An arginine stands out on one helix of this site, its positive charge set among aromatic side chains. It belongs to the target, D,D-heptose 1,7-bisphosphate phosphatase from an unclassified Candidatus Omnitrophota bacterium, and the binder facing it is a nanobody.

Target: MKAVFIDRDGVINKDPVGWTQYNYVTEWKDFHFIPGALEALKILKKKGIKVIVASNQGGVNKGYYTREKLNEINNLMLEEIKKRGGEIEEVFYCIHRDEDNCDCRKPKPGMLETAAKKYGIDPKTAYFIGDAEKDVIAGKKIGCKTVLVLSGKTSLKSIENWPEKPDYVFNDLLGAVKRLTSGANFASSACGGQAKSGN

Starting nanobody: EVQLVESGGGLVQPGGSLRLSCAASGFILKYLPMSWVRQAPGKGLEWIGRIFGLDHTEYNPSLQSLVTISRDNSKNTLYLQMNSLRAEDTATYYCAREDQYNPGAFDYWGQGTTVTVSS

Here is the predicted structure of the unmutated complex.
Amino acid sequence: MKAVFIDRDGVINKDPVGWTQYNYVTEWKDFHFIPGALEALKILKKKGIKVIVASNQGGVNKGYYTREKLNEINNLMLEEIKKRGGEIEEVFYCIHRDEDNCDCRKPKPGMLETAAKKYGIDPKTAYFIGDAEKDVIAGKKIGCKTVLVLSGKTSLKSIENWPEKPDYVFNDLLGAVKRLTSGANFASSACGGQAKSGN
Amino acid sequence: EVQLVESGGGLVQPGGSLRLSCAASGFILKYLPMSWVRQAPGKGLEWIGRIFGLDHTEYNPSLQSLVTISRDNSKNTLYLQMNSLRAEDTATYYCAREDQYNPGAFDYWGQGTTVTVSS
């Protein structure tokens, strides 16, 4: 794994649906890092893995907040990530509504395609980590391995009805990153056995 | 409340086969990384293999020709098929759920089921 695509809402920060005025993060006070997200981003940086964010922010074209406000939130997020030892290579936002018929709004793969071309990323060597069906669909359209986290919109039970299933499911970004960066060979060592440390 | 309950152990002759079961409750087994681990008398823990994601499997290379891990998601049950059993396969067999935040560790274990391979 040399690169990872990550959704923002429900993965890096608390998903805004159900508790914010418009179901979007429209100001910094609504942005809350999910526990472990900053540590996960630090691990990815330490492993030399490029991190690219791809996020639908259709609230801008709906008039709930401005591009300037989105940029302000984005800069504060990136500043805190950097302060805590992580790094985001680039953040791609789609500000379009469904009726705008753009090419970038997930589940369309346009943001991922643009990022892959720009940074020379082979999608087959990358993962997309998201919290919703649209993320899984977008990732599969460009040939990524798909990872669903349960820290946002989606329950484990709800994915049974999806026509496109994720390759992996984890509780949150930290769980996903720790598993996916630890390599397959950790399982061939003696068991951790911490609950069974009768040795 | 997470529970893992192993069954299917017992006495078997050398060269025989046995299927162990692990019934999971309190969580949905599908997608989650689950392992089988064994402990022979007087020995340390030995990892057998795991199943994860869309039923991907990985095995301890020393055992991979002898074992098969599967699961039945409709029954929330994990299985270990063992073939061509030998006396050295005598052990207590555990199923365990892997800790997502500490890879190589397990956060829940069953009580185990004992397999004895003897003439």
């Amino acid at each position: 794994m040399k690169a990872v695509f990550i959704d923002r809402d429900g993965v890096i920060n608390k998903d805004p649906v159900g508790w914010t005025q418009y179901n979007y993060v429209t100001e910094w006070k609504d942005f809350h890092f999910i526990p472990g997200a900053l540590e996960a981003l630090k691990i990815l940086k330490k492993k030399g893995i490029k991190v690219i964010v791809a996020s639908n922010q259709g609230g801008v074209n709906k008039g709930y907040y401005t591009r300037e406000k989105l940029n302000e939130i984005n800069n504060l997020m990136l500043e805190e990530i950097k302060k805590r030892g992580g790094e985001i290579e680039e953040v791609f936002y789609c500000i379009h509504r469904d009726e705008d018929n753009c090419d970038c709004r997930k589940p369309k793969p346009g943001m991922l395609e643009t990022a892959a071309k720009k940074y020379g990323i082979d999608p087959k060597t990358a993962y997309f980590i998201g919290d919703a069906e649209k993320d899984v669909i977008a990732g599969k359209k460009i040939g990524c391995k798909t990872v669903l986290v349960l820290s946002g919109k989606t329950s484990l039970k709800s994915i049974e009805n999806w026509p496109e299933k994720p390759d992996y499911v984890f509780n949150d970004l930290l769980g996903a990153v720790k598993r996916l960066t630890s390599g397959a060979n950790f399982a061939s060592s003696a068991c951790g056995g911490q609950a069974k440390s009768g040795n | 409340e997470v529970q893992l309950v192993e069954s299917g152990g017992g006495l078997v002759q050398p060269g025989g086969s046995l299927r162990l079961s692990c019934a999971a409750s309190g969580f949905i087994l599908k997608y989650l990384p689950m392992s089988w681990v064994r402990q022979a008398p007087g020995k340390g823990l030995e990892w057998i293999g795991r199943i994860f994601g869309l039923d991907h499997t990985e095995y301890n290379p020393s055992l991979q020709s002898l074992v098969t891990i599967s699961r039945d998601n409709s029954k929330n049950t994990l299985y270990l098929q063992m073939n061509s059993l030998r006396a050295e396969d005598t052990a207590t067999y555990y199923c365990a759920r892997e800790d997502q935040y500490n890879p190589g560790a397990f956060d829940y274990w069953g009580q185990g089921t004992t397999v004895t391979v003897s003439s």

Numbering is sequential along each chain, with no antibody scheme, and the target's arginine is R179. All structures and effects here come from computed predictions, not measurements. Each mutant carries one edit to the nanobody and is compared with the parent, the best design so far.

## H56F

What happens if the CDR2 histidine H56 becomes phenylalanine?

Result: H56F is predicted to weaken binding. The histidine has no steady contact to lose, and the mutant cannot be placed reliably, so the contacts offer no explanation.

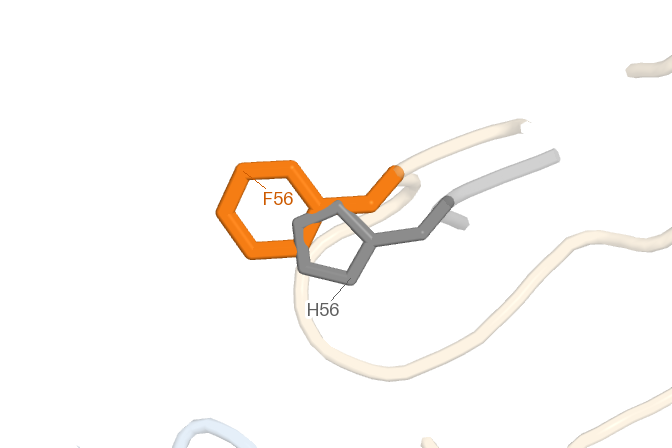
H56F, old side chain gray and new one orange, with no target residue (blue in other close-ups) near enough to draw. Each close-up shows one of several predicted models, with close polar atoms joined by dashes; only those that persist from model to model count as bonds in the text.

## Q100L

Can leucine stand in for glutamine in CDR3?

Result: With Q100L, predicted affinity decreases sharply. Q100 rests against target F170 and N171 and hydrogen-bonds to the N171 backbone. Leucine's side chain cannot make that bond, a likely cause, though the mutant's placement is uncertain.

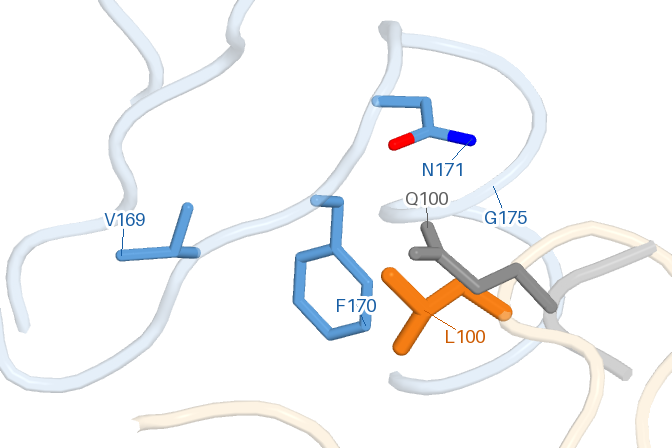
Q100L laid onto the parent's pose, with target V169, F170, N171 and G175.

## K30L

What does trading a CDR1 lysine for leucine do?

Result: K30L is predicted to stabilize the complex and is carried forward. A salt bridge to target E160 gives way to a glancing contact with target L156, while binder Y31 gains packing against target Y168. That packing may be worth more than the charge pair.

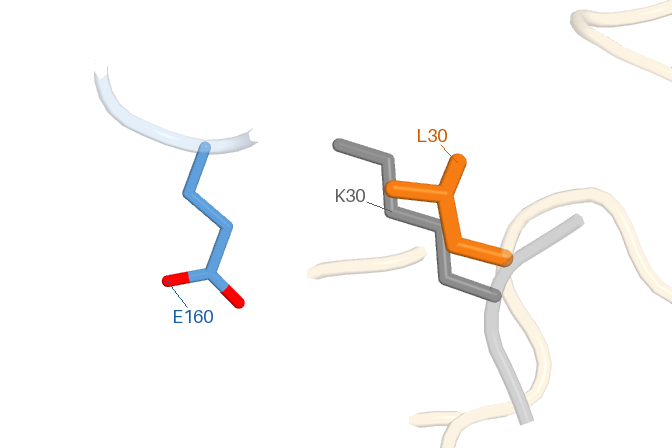
K30L beside target E160.

## L32A

Does shrinking a nearby CDR1 leucine to alanine matter?

Result: The modelled interaction gets stronger, and L32A joins the parent. Neither side chain touches the target steadily, so the effect may be indirect, perhaps through loop shape.

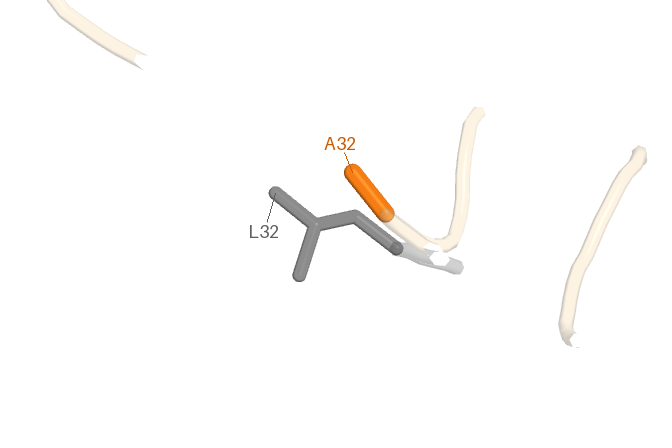
L32A, with no target residue close enough to draw.

## P103G

How does CDR3 respond when proline becomes glycine?

Result: P103G is predicted to destabilize the complex greatly. Proline lies against target K178 and S182, whereas glycine only grazes target R179 and F186. Binder Y101 loses its backbone hydrogen bond to target K178, and binder H56, which by now touches target Y168, loses that contact. The rigid ring probably supplies both packing and loop shape.

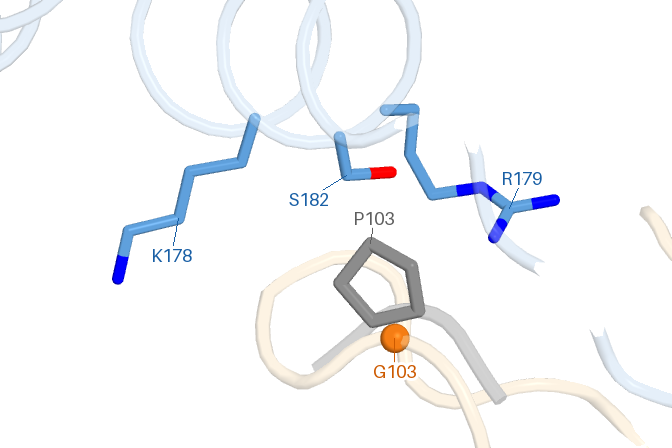
P103G with target K178, R179 and S182.

## E98N

What if a CDR3 glutamate becomes a shorter, neutral asparagine?

Result: Predicted affinity decreases with E98N. The salt bridge to target R179 disappears, plausibly the main cost, and asparagine finds no lasting partner. Elsewhere, binder Y31 gains contact with target D167, while binder L54 loses target K165.

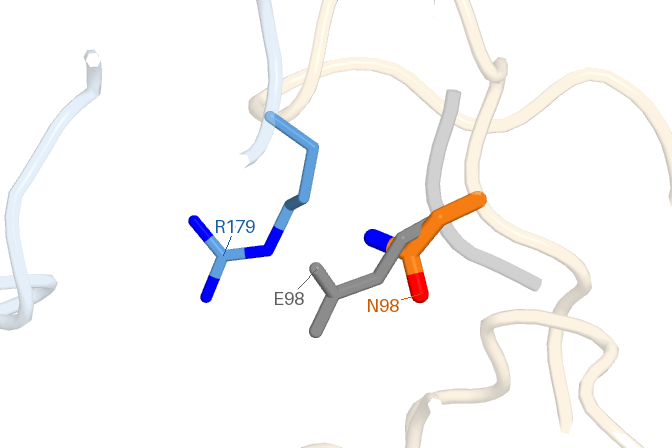
E98N beside target R179.

## A105Y

What comes of putting a bulky tyrosine in place of a CDR3 alanine?

Result: A105Y leaves predicted affinity about the same and is not kept. Tyrosine reaches target G193, where alanine has no regular contact, but touching this glycine apparently adds little.

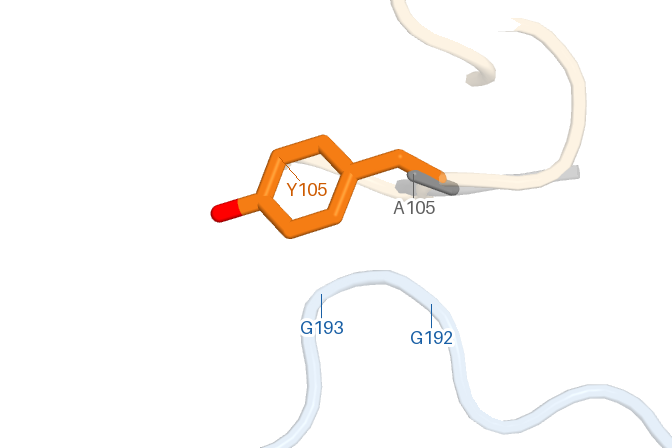
A105Y with target G192 and G193.

## P103L

How does leucine fare in place of the CDR3 proline?

Result: The modelled interaction gets far weaker with P103L. The parent's fit against target K178 and S182 gives way to an uncertain placement. Since both smaller and larger replacements do badly, proline's particular shape seems to matter.

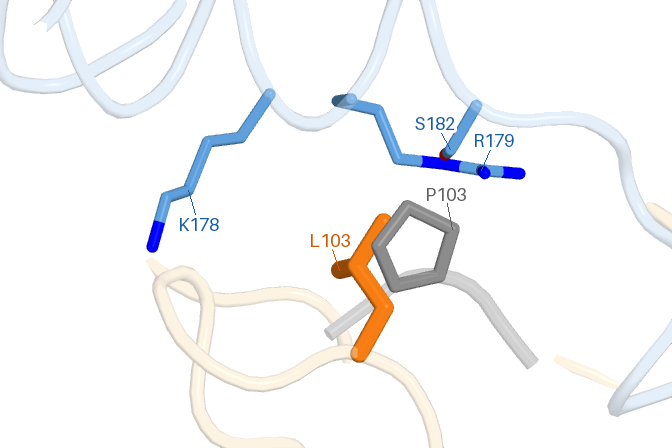
P103L with target K178, R179 and S182.

## Y101N

Can asparagine take over from tyrosine in CDR3?

Result: Y101N is predicted to weaken binding severely. Tyrosine lies across target D172, L174 and G175, hydrogen-bonding to D172 and, through its own backbone, to target K178. Asparagine only brushes K178, the nanobody shifts, and binder Q100 loses its packing against target N171. The ring likely anchors the loop.

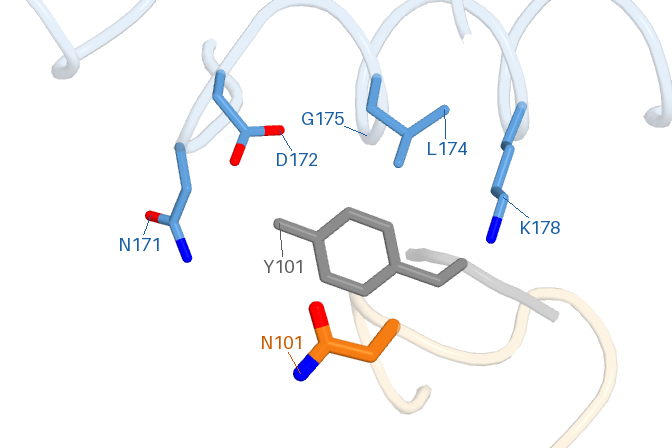
Y101N with target N171, D172, L174, G175 and K178.

## F52P

What follows when a CDR2 phenylalanine becomes proline?

Result: F52P is predicted to destabilize the complex. Contact with target Y168 nearly vanishes, the nanobody moves, and binder H56 also loses Y168. Proline's constrained backbone may distort this loop.

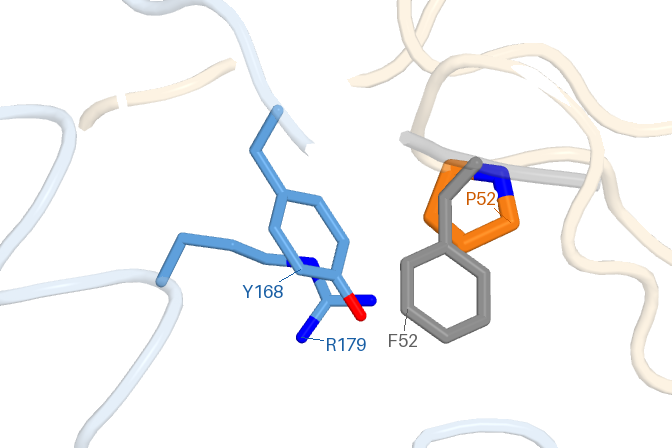
F52P with target Y168 and R179.

## H56I

Does branched, nonpolar isoleucine behave differently from the CDR2 histidine?

Result: Predicted binding is essentially unchanged by H56I, so the parent stays. Both side chains meet target Y168, and a new contact between binder Q100 and target G175 brings no evident benefit.

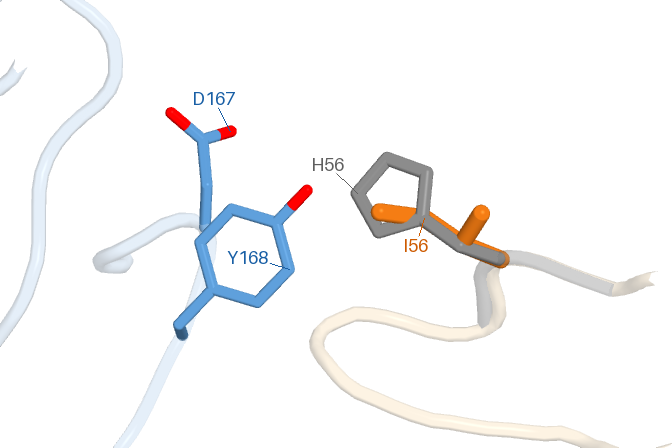
H56I with target D167 and Y168.

## F52E

What does a negative charge do in place of the CDR2 phenylalanine?

Result: Predicted affinity increases, and F52E is kept. Glutamate preserves the packing against target Y168 and adds a salt bridge to target R179, while binder Y31 gains target D167. The acid may also ease repulsion between binder R50 and target R179.

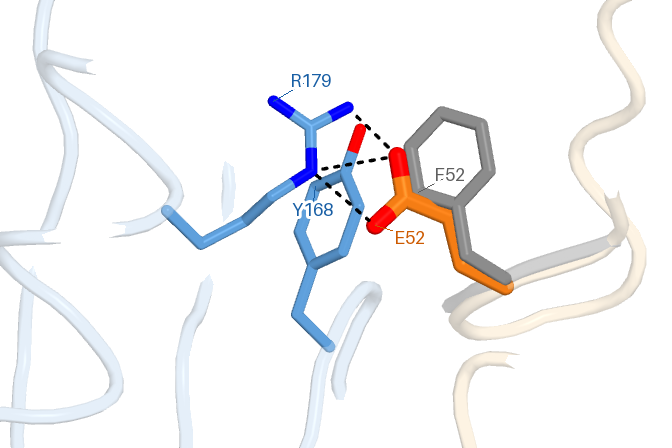
F52E with target Y168 and R179.

## H56F on the current parent

With K30L, L32A and F52E in place, what does phenylalanine do at binder position 56?

Result: This time H56F is predicted to strengthen binding, and it is carried forward. Phenylalanine covers target D167 as well as the Y168 that histidine touches. In the starting design this position has no steady contact, so the intervening edits may have brought it within useful reach.

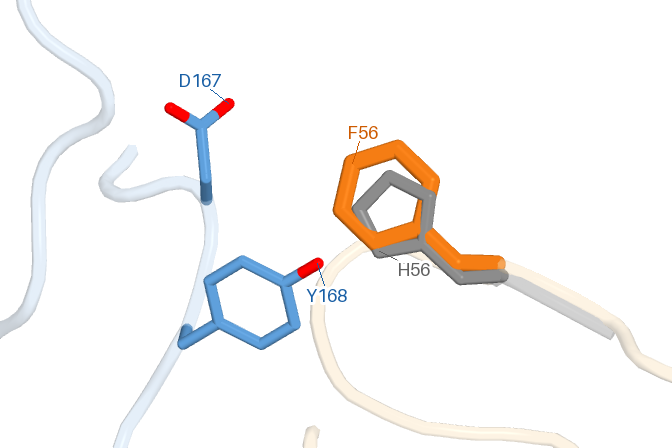
H56F with target D167 and Y168.

## F56Y

What if that ring gains a hydroxyl group?

Result: The modelled interaction holds about level with F56Y, and phenylalanine stays. Tyrosine keeps the same packing and adds a hydrogen bond to target D167, which perhaps only replaces bonds to water.

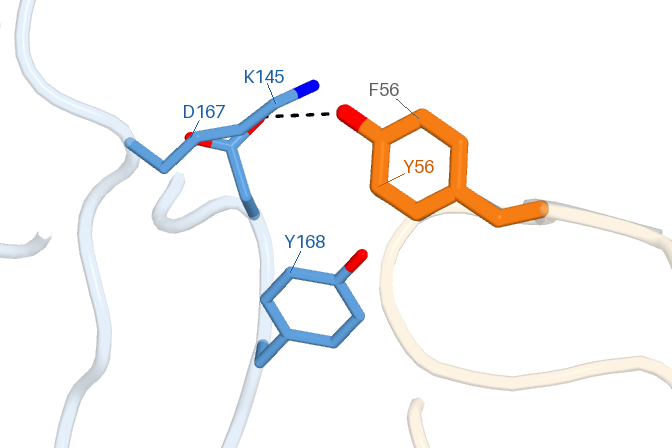
F56Y with target K145, D167 and Y168.

## I28L

Does moving a side-chain branch in CDR1 make a difference?

Result: I28L has no clear effect on predicted affinity and is not adopted. Leucine retains target L156 and adds target K157, and binder L30 settles against L156 too. Either isomer seems adequate here.

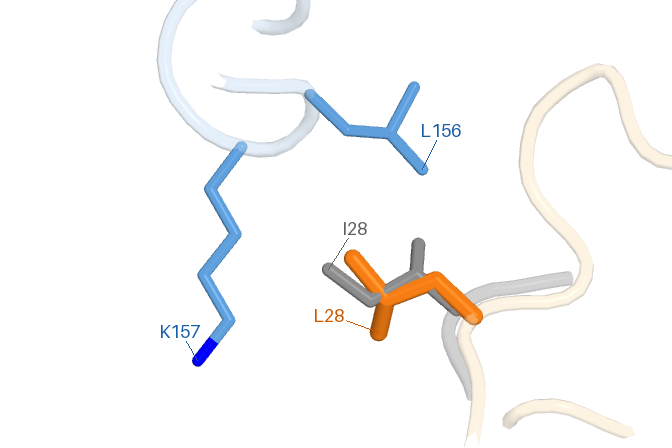
I28L with target L156 and K157.

## What this target wants

The best design combines K30L, L32A, F52E and H56F. Its interface is predicted with confidence, and its modelled interaction is far stronger than that of the starting nanobody.

Final nanobody: EVQLVESGGGLVQPGGSLRLSCAASGFILLYAPMSWVRQAPGKGLEWIGRIEGLDFTEYNPSLQSLVTISRDNSKNTLYLQMNSLRAEDTATYYCAREDQYNPGAFDYWGQGTTVTVSS

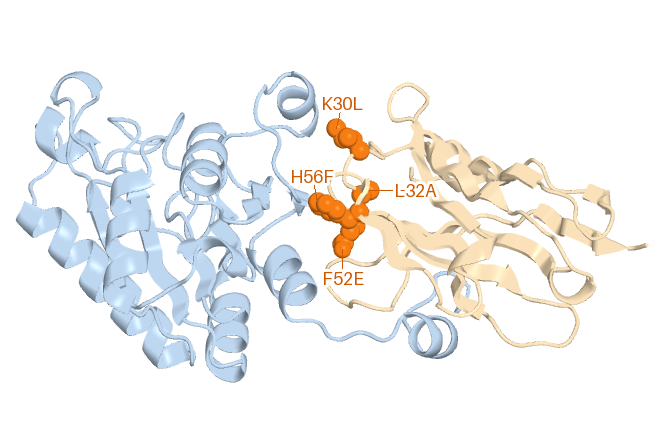
The final complex, target pale blue and binder pale orange, with the side chains that differ from the start as orange spheres.

The predictions favor keeping three CDR3 residues at the core of the interface. Binder Q100 offers an amide to the backbone of target N171, binder Y101 lays a hydrogen-bonding aromatic ring across target D172, L174 and G175, and binder P103 fits against target K178 and S182. Every replacement tried at these positions carries a large predicted cost.

Around target R179, the predictions favor glutamate at binder positions 52 and 98, although in the final design E52 makes the salt bridge and E98 lies against target F186. Target D167 and Y168 suit phenylalanine or tyrosine at binder position 56, a benefit seen only with the other retained edits present. In CDR1, the preference is for leucine at 30 and alanine at 32, flanking binder Y31 as it spreads over target P166 through V169.

The predictions argue against proline at binder position 52 and against replacing the acid at 98 with asparagine. They also caution against treating every added contact as a gain, since those at binder positions 28 and 105 leave predicted affinity about where it is.